Designing an antibody Fv against a copper-exporting ATPase

A site made of strands, loops and helix, with charged side chains beside exposed backbone, poses a chemical problem: a binder must compensate polar groups for the water it displaces. Here the site belonged to a Cu2+-exporting, heavy metal translocating P-type ATPase from unclassified Chloroflexota.

Target sequence, possibly a single domain: MTRPITFIDLGVGGMTCDDCVVHVTEALESVPGVERATVDLESRSAVVEASPDVPAAALAAAVRATGQYNAFERRRRPASDG

Starting Fv: VH: EVQLVESGGGLVQPGGSLRLSCAASGFTISDYFMSWVRQAPGKGLEWVSLIFKDGYINYADSVKGRFIISRDNSKNTLYLQMNSLRAEDTAVYYCARTTDNGEDPVWGQGTTVTVSS VL: DIQLTQSPSFLSASVGDRVTITCRASQGISKYLAWYQQKPGKAPKLLIYGASKLQSGVPSRFSGSGSGTEFKLTISSLQPEDFATYYCQQTDFSLPITFGQGTRLEIK

Predicted starting complex, target first:
Amino acid sequence: MTRPITFIDLGVGGMTCDDCVVHVTEALESVPGVERATVDLESRSAVVEASPDVPAAALAAAVRATGQYNAFERRRRPASDG
Amino acid sequence: EVQLVESGGGLVQPGGSLRLSCAASGFTISDYFMSWVRQAPGKGLEWVSLIFKDGYINYADSVKGRFIISRDNSKNTLYLQMNSLRAEDTAVYYCARTTDNGEDPVWGQGTTVTVSS
Amino acid sequence: DIQLTQSPSFLSASVGDRVTITCRASQGISKYLAWYQQKPGKAPKLLIYGASKLQSGVPSRFSGSGSGTEFKLTISSLQPEDFATYYCQQTDFSLPITFGQGTRLEIK
């Protein structure tokens, strides 16, 4: 049975280059329940496609655990059945 | 009307402790980034500590291990416990609310801490 | 750490002058920069956020521009109440949070 997908918008601090985008993407996608993370250097943002049960705090913690970056929830958009 | 009111400043000897309070009204502090910012006499603004909406805490290196930020959501109050105080901690301490884009910040009027023999 | 360097550190000007203050960031911060005004004995007051967006209630003679590493605050026609110290602040949420060292604007 396919679970609904929620879109979570995050702010991301401390990114300075394209390698930063890769590291943040990998950190976000390591969180169980994340389908995809799209990270944008210029806008200092990420859009995370995840099951509705994924806490924004878990996403933020994964980014912070890299030791170089910060993240925080901006908003969560409704789940969809894709 | 959104307001922050700091209290708890005073004169203290080096090595001493003080606890600052910041009472919030007109909004719920756990919905925002809350911070302490200080300003030494005749100097610029220096960020001290931040507590995120999710409870994550960060400190400036100059105060790490000595200062503790906290909040009591039932009293809608932000705190700064300052230990092992030094002369360079002498400043006006502001409590501030911020949003993720920096829009509509709220600042208190500040409370003065003087660390002197 | 993101260092913010303002120039000039001190500026003397007359009522009616156009004034420009520059803030340079040690790393690119896109448009995540705020400008504050502070008068003696008062808390800082936000003027500009997002590099160029005017905070509600701030006179339109204040404007901001720039992105990346260089930002400017412009006062198009200086008024007596504009004599103050001005600070830039990064709002990128790169920790630690940092401010510029300030620009004191005084009456000539």
């Amino acid at each position: 049975m396919t679970r609904p997908i929620t879109f979570i918008d995050l702010g991301v601090g401390g990114m300075t280059c394209d390698d930063c985008v890769v590291h943040v993407t990998e950190a976000l996608e390591s969180v169980p329940g994340v389908e995809r993370a799209t990270v944008d250097l210029e806008s200092r943002s990420a859009v995370v496609e995840a099951s509705p049960d994924v806490p924004a705090a878990a996403l933020a913690a994964a980014v912070r655990a890299t030791g170089q970056y910060n993240a925080f929830e901006r908003r969560r958009r409704p789940a969809s059945d894709g | 009307e959104v307001q922050l009111v700091e209290s708890g400043g005073g004169l203290v000897q080096p090595g001493g402790s003080l606890r600052l309070s910041c009472a919030a009204s007109g909004f719920t502090i756990s919905d925002y980034f809350m911070s302490w910012v200080r300003q030494a006499p005749g100097k610029g603004l220096e960020w001290v500590s931040l507590i995120f909406k999710d409870g994550y805490i960060n400190y400036a290196d100059s105060v790490k291990g000595r200062f503790i930020i906290s909040r009591d959501n039932s009293k809608n109050t932000l705190y700064l416990q300052m230990n092992s105080l030094r002369a360079e901690d002498t400043a006006v301490y502001y409590c501030a609310r911020t949003t993720d884009n920096g829009e509509d910040p709220v600042w208190g009027q500040g409370t003065t801490v003087t660390v002197s023999s | 750490d993101i260092q913010l360097t303002q120039s000039p550190s001190f500026l003397s000007a007359s009522v009616g002058d156009r004034v420009t203050i520059t803030c340079r960031a040690s790393q690119g911060i896109s448009k995540y920069l705020a400008w504050y005004q502070q008068k003696p004995g008062k808390a800082p007051k936000l003027l500009i956020y997002g590099a160029s967006k005017l905070q509600s209630g701030v006179p339109s003679r204040f404007s901001g521009s720039g992105s990346g590493t260089e930002f400017k605050l412009t006062i198009s026609s200086l008024q007596p109440e504009d004599f103050a110290t001005y600070y830039c602040q990064q709002t990128d949420f790169s920790l630690p949070i940092t401010f510029g060292q300030g620009t004191r604007l005084e009456i000539k």

All structures and binding outcomes here were predicted, not measured. Binder residues are marked HC (heavy chain) or LC (light chain), and unmarked residues belong to the target. Numbering is sequential along each chain. Each design made one swap in the parent sequence, the best so far.

1. HC F52K replaced a ring that lay against N70 and F72. Following this swap, the binder was predicted to bind far less tightly. No reliable pose emerged, but lysine presumably lacked the flat surface those neighbours suited.

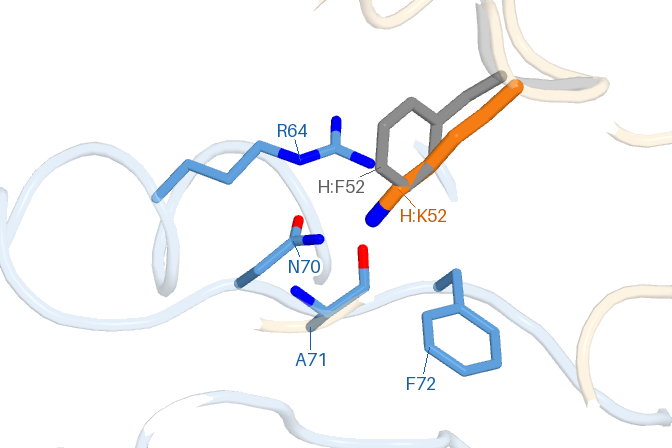
HC F52K overlaid on the parent pose near N70 and F72, with the old side chain gray, the new orange and target residues blue. Here and below, any dashes link polar atoms that lie close in one sampled model; the discussion ignores those that don't recur across predictions.

2. HC Y56P removed a tyrosine resting on R64. The variant was dropped, with far worse predicted binding. It could not be placed with confidence; proline may have distorted the loop besides removing the ring.

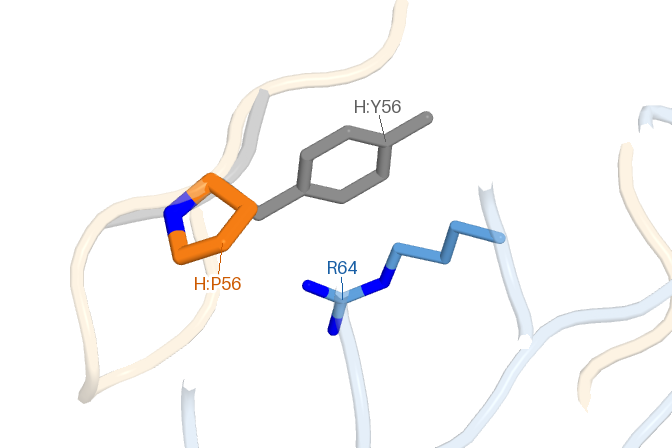
HC Y56P overlaid on the parent pose near R64.

3. LC S94D changed a serine that grazed G13 and G14. Per the model, it probably left recognition intact, and the parent sequence stayed. Aspartate packed against both glycines and hydrogen-bonded to the Y69 and N70 backbone. Desolvation, and a lost bond between LC Y32 and S43, may have cancelled these gains.

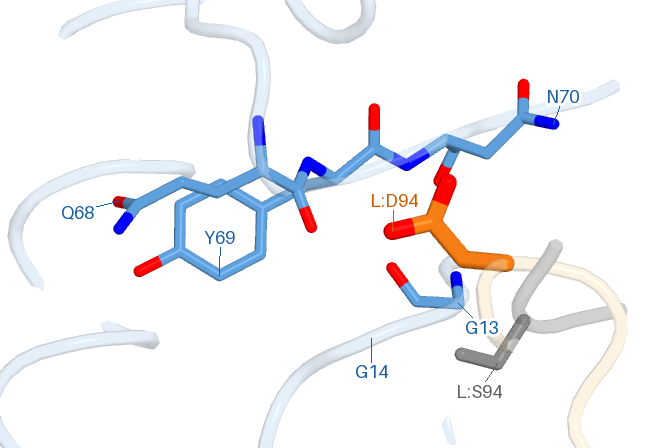
LC S94D with G13, G14, Y69 and N70.

4. LC S30G removed a hydroxyl bonded to the E42 backbone. Afterward, the binder was expected to bind about as tightly, and serine stayed. Glycine only brushed R44, suggesting that the bond contributed little.

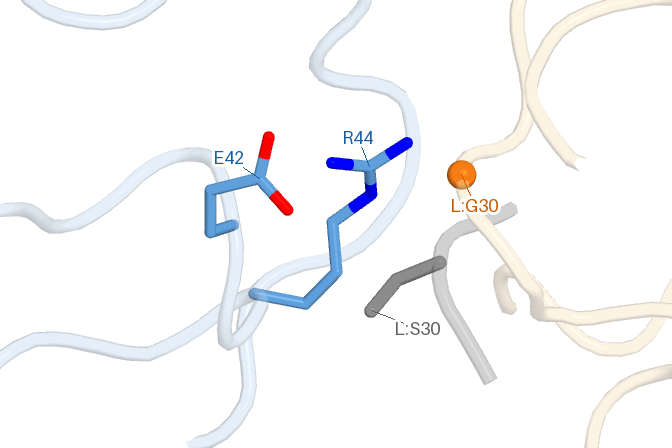
LC S30G with E42 and R44.

5. LC G28V replaced a glycine whose backbone hydrogen-bonded to R44. The variant brought no predicted gain or loss and was set aside. Valine lost that bond and scarcely reached T16, perhaps an exchange of weak contacts.

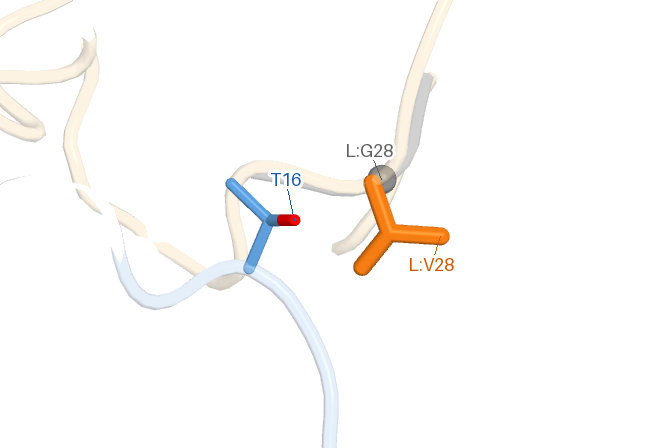
LC G28V near T16, with the parent overlaid on the new pose.

6. LC G28Y replaced the same glycine beside R44. Per the model, it probably enhanced recognition greatly, and this design became the parent sequence. Tyrosine packed against T16 and hydrogen-bonded to E42, apparently spanning two target loops as valine could not.

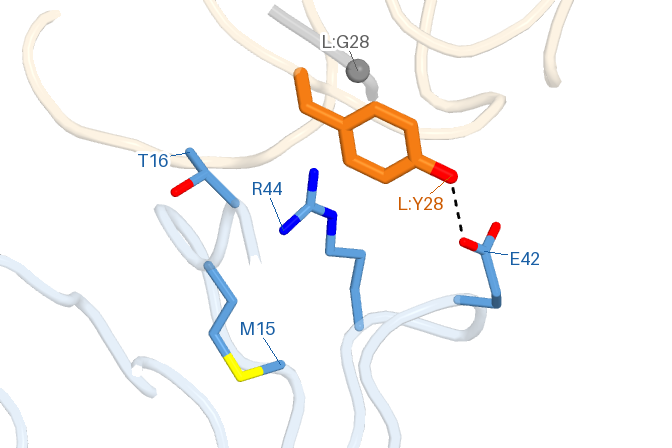
LC G28Y with M15, T16, E42 and R44.

7. HC Y56Q exchanged the ring on R64 for an amide. Following the swap, predicted binding was weaker. Glutamine and HC N58 both hydrogen-bonded to R64, but exposed bonds were probably worth less than an aromatic face against arginine.

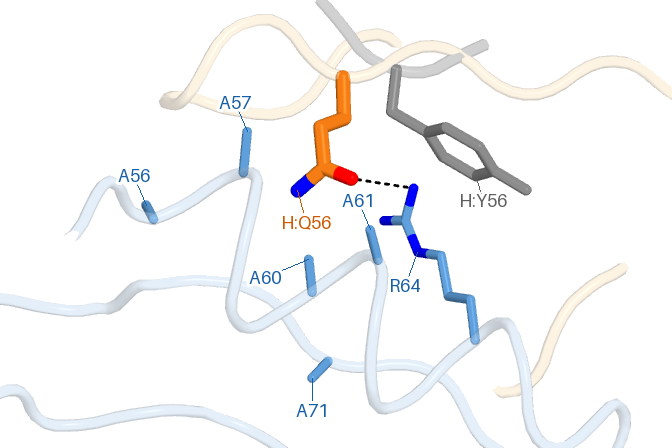
HC Y56Q with A57, A60 and R64.

8. HC D100Y replaced an aspartate that touched F72 and formed a salt bridge with R74. The variant was dropped for worse computed binding. Tyrosine packed against both residues, which seemingly did not repay the lost charge pair.

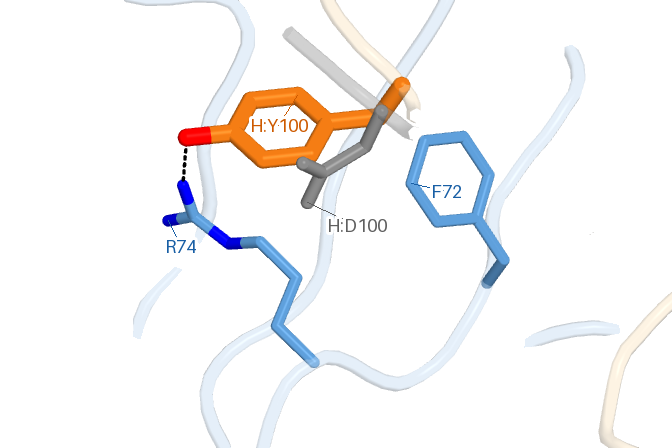
HC D100Y with F72 and R74.

9. LC Y32L changed a tyrosine that lay against S43 and R44 and bonded to the S43 backbone. Per the model, it probably impaired recognition. Leucine kept only the R44 contact, and LC Y28 left T16, so the original ring may also have supported its loop.

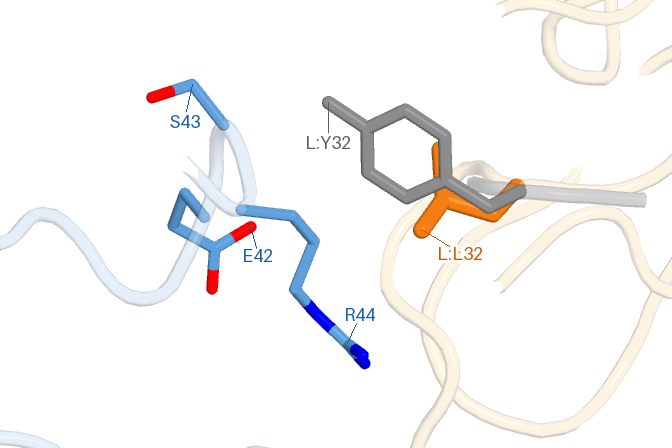
LC Y32L with E42, S43 and R44.

10. HC Y56T put a short, branched residue in place of the ring on R64. With this swap, the binder was expected to bind less tightly. Threonine merely skimmed A57 and R64, probably being too short to cover the arginine.

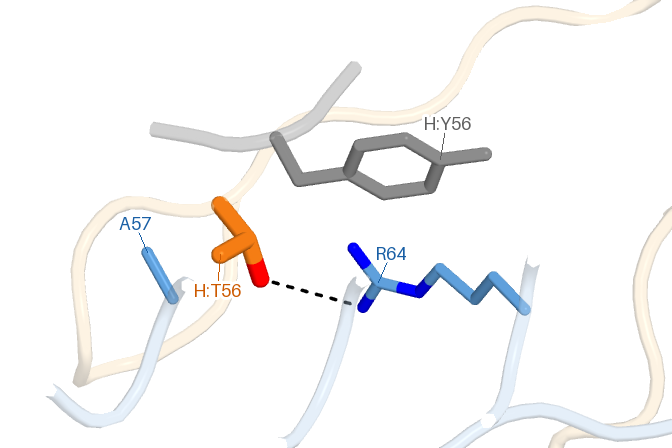
HC Y56T with A57 and R64.

11. LC Y28R replaced the tyrosine linking T16 and E42. The variant was rejected, with worse predicted binding. Arginine grazed M15 and T16 and formed no salt bridge with E42, suggesting that a flexible cation could not stand in for the ring.

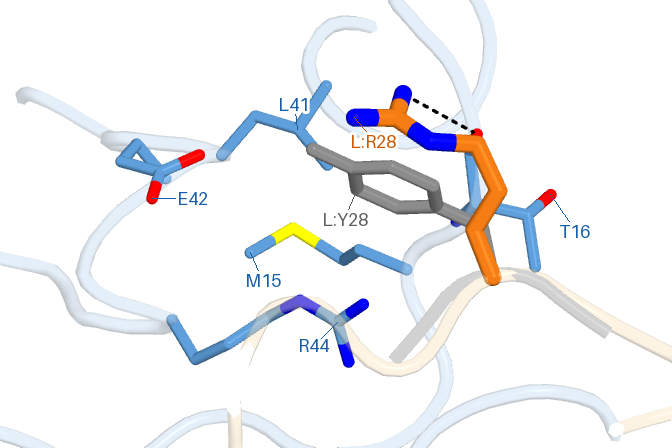
LC Y28R with M15, T16 and E42.

12. LC Y28N put a small amide at the same position by T16 and E42. In the model, recognition probably suffered. Asparagine made only glancing contact with T16 and R44, apparently lacking tyrosine's reach.

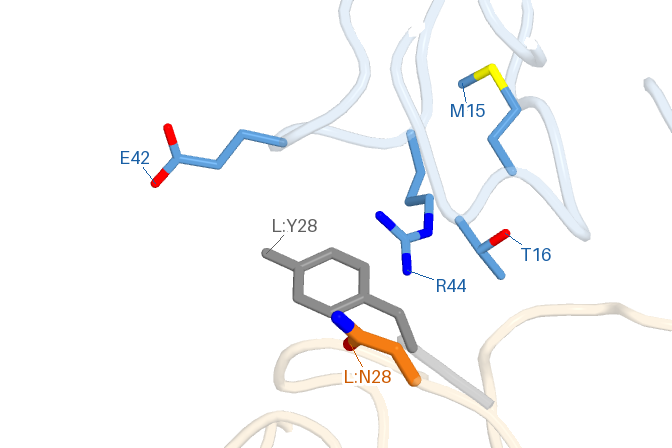
LC Y28N with T16, E42 and R44.

13. LC I29V shortened a residue with no persistent target contact. Following the swap, the binder was predicted to bind less tightly. Valine made no stable contact either, so the contacts left this result unexplained.

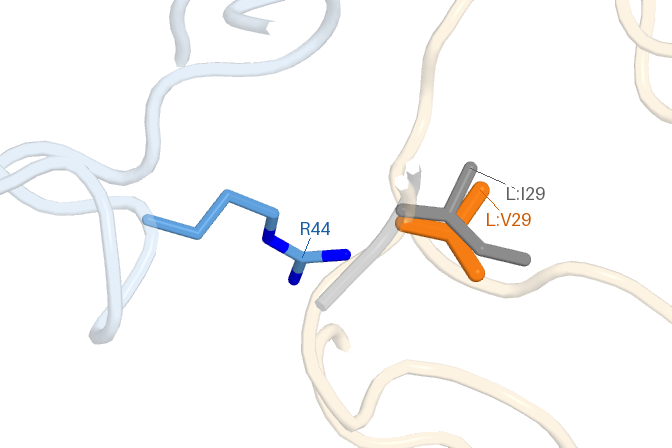
LC I29V with R44.

14. HC Y56E substituted an acid for the ring against R64. The variant was dropped, as computed binding was far worse. Glutamate nevertheless packed against R64 and formed a salt bridge. Desolvation, or repulsion from nearby HC D54, may have compounded the loss of the ring.

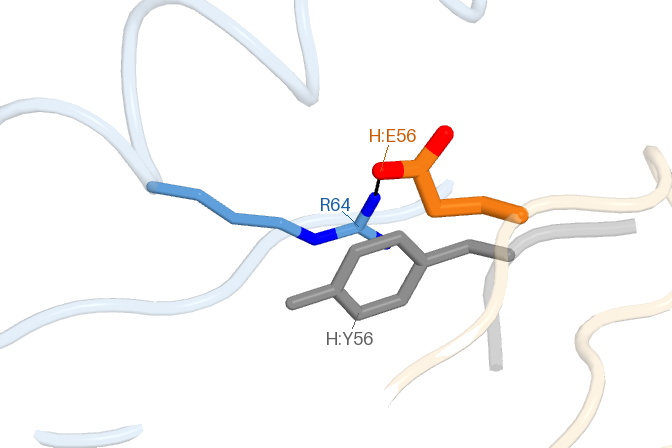
HC Y56E with R64.

15. LC S30F replaced a serine now bonded to both the backbone and side chain of E42. Per the model, it probably impaired recognition. Phenylalanine rested on E42 while LC Y28 lost its bond there, suggesting crowding, which glycine would not have caused.

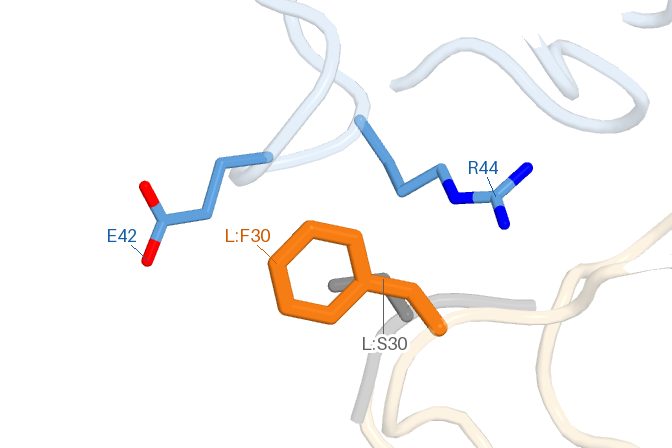
LC S30F with E42 and R44.

16. LC L95P changed a leucine packed against N70. After this swap, weaker binding was predicted. Proline hardly reached N70, so lost packing or an altered loop shape was plausibly responsible.

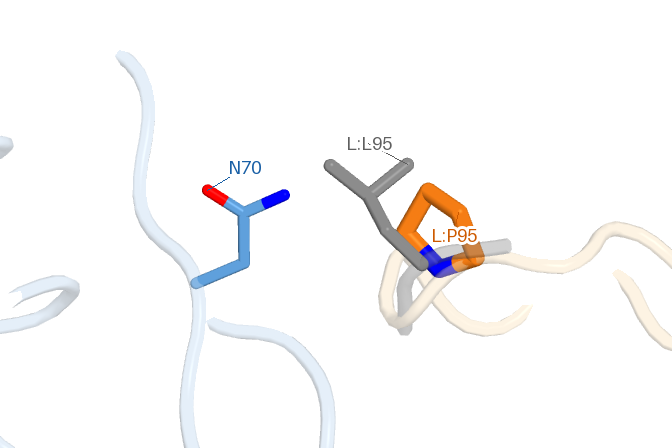
LC L95P with N70.

17. HC K53L replaced a lysine in marginal contact with E73. The variant was a keeper, predicted to bind better, and became the parent sequence. Leucine packed against E73, although HC F52 lost contact with N70. Lysine had formed no salt bridge, so a nonpolar side chain probably used the space better.

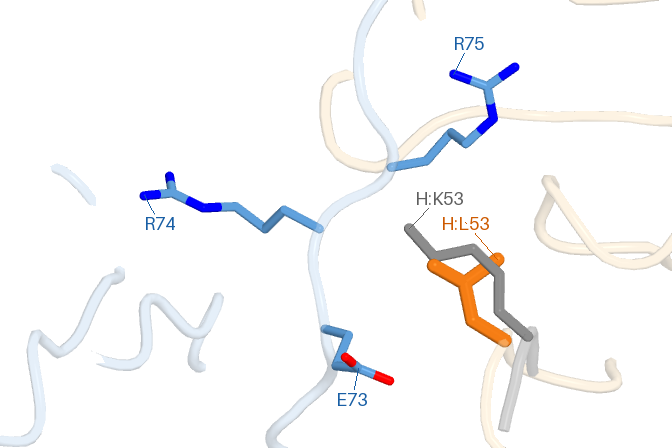
HC K53L near E73, R74 and R75, with the parent overlaid on the new pose.

18. LC F93P replaced a residue that lay against F72 and bonded through its backbone to N70. Per the model, it probably impaired recognition severely. Proline still touched F72, but the N70 bond vanished and the pose shifted, losing packing at T16 and E73. Proline's lack of a backbone NH was a likely cause.

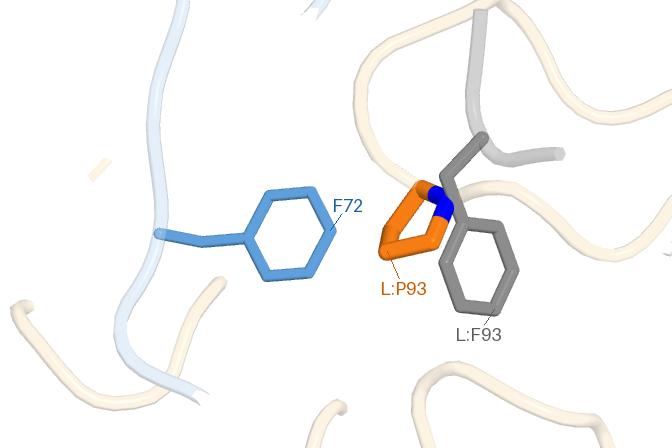
LC F93P near F72, with the parent overlaid on the new pose.

The best design was design 17, carrying LC G28Y and HC K53L. Its interface was modelled confidently, and its predicted binding was far better than that of the starting Fv.

Final sequence: VH: EVQLVESGGGLVQPGGSLRLSCAASGFTISDYFMSWVRQAPGKGLEWVSLIFLDGYINYADSVKGRFIISRDNSKNTLYLQMNSLRAEDTAVYYCARTTDNGEDPVWGQGTTVTVSS VL: DIQLTQSPSFLSASVGDRVTITCRASQYISKYLAWYQQKPGKAPKLLIYGASKLQSGVPSRFSGSGSGTEFKLTISSLQPEDFATYYCQQTDFSLPITFGQGTRLEIK

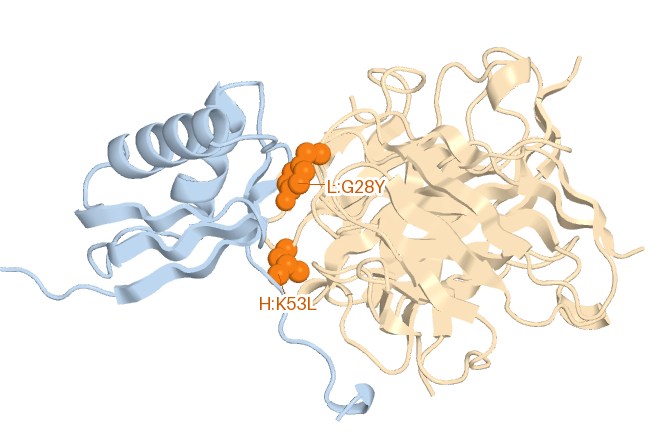
The final complex, with the target pale blue, the binder pale orange and the changed side chains as orange spheres.

The predictions favored broad packing against this polar site. They preferred tyrosine at LC 28 against T16, at LC 32 against S43 and R44, and at HC 56 against R64, with leucine at HC 53 against E73 and at LC 95 against N70. In the final model LC Y28 also touched L41 but lacked its E42 bond, so packing seemed its steadier contribution. F72 was surrounded by HC F33, HC F52, LC F93 and HC D100, where aspartate was preferred to tyrosine beside R74.

The predictions disfavored proline at HC 56, LC 93 and LC 95, lysine at HC 52, a bulky ring at LC 30 and shortening of LC I29. They also disfavored trading the ring on R64 for a polar side chain, even one that formed a new hydrogen bond or salt bridge.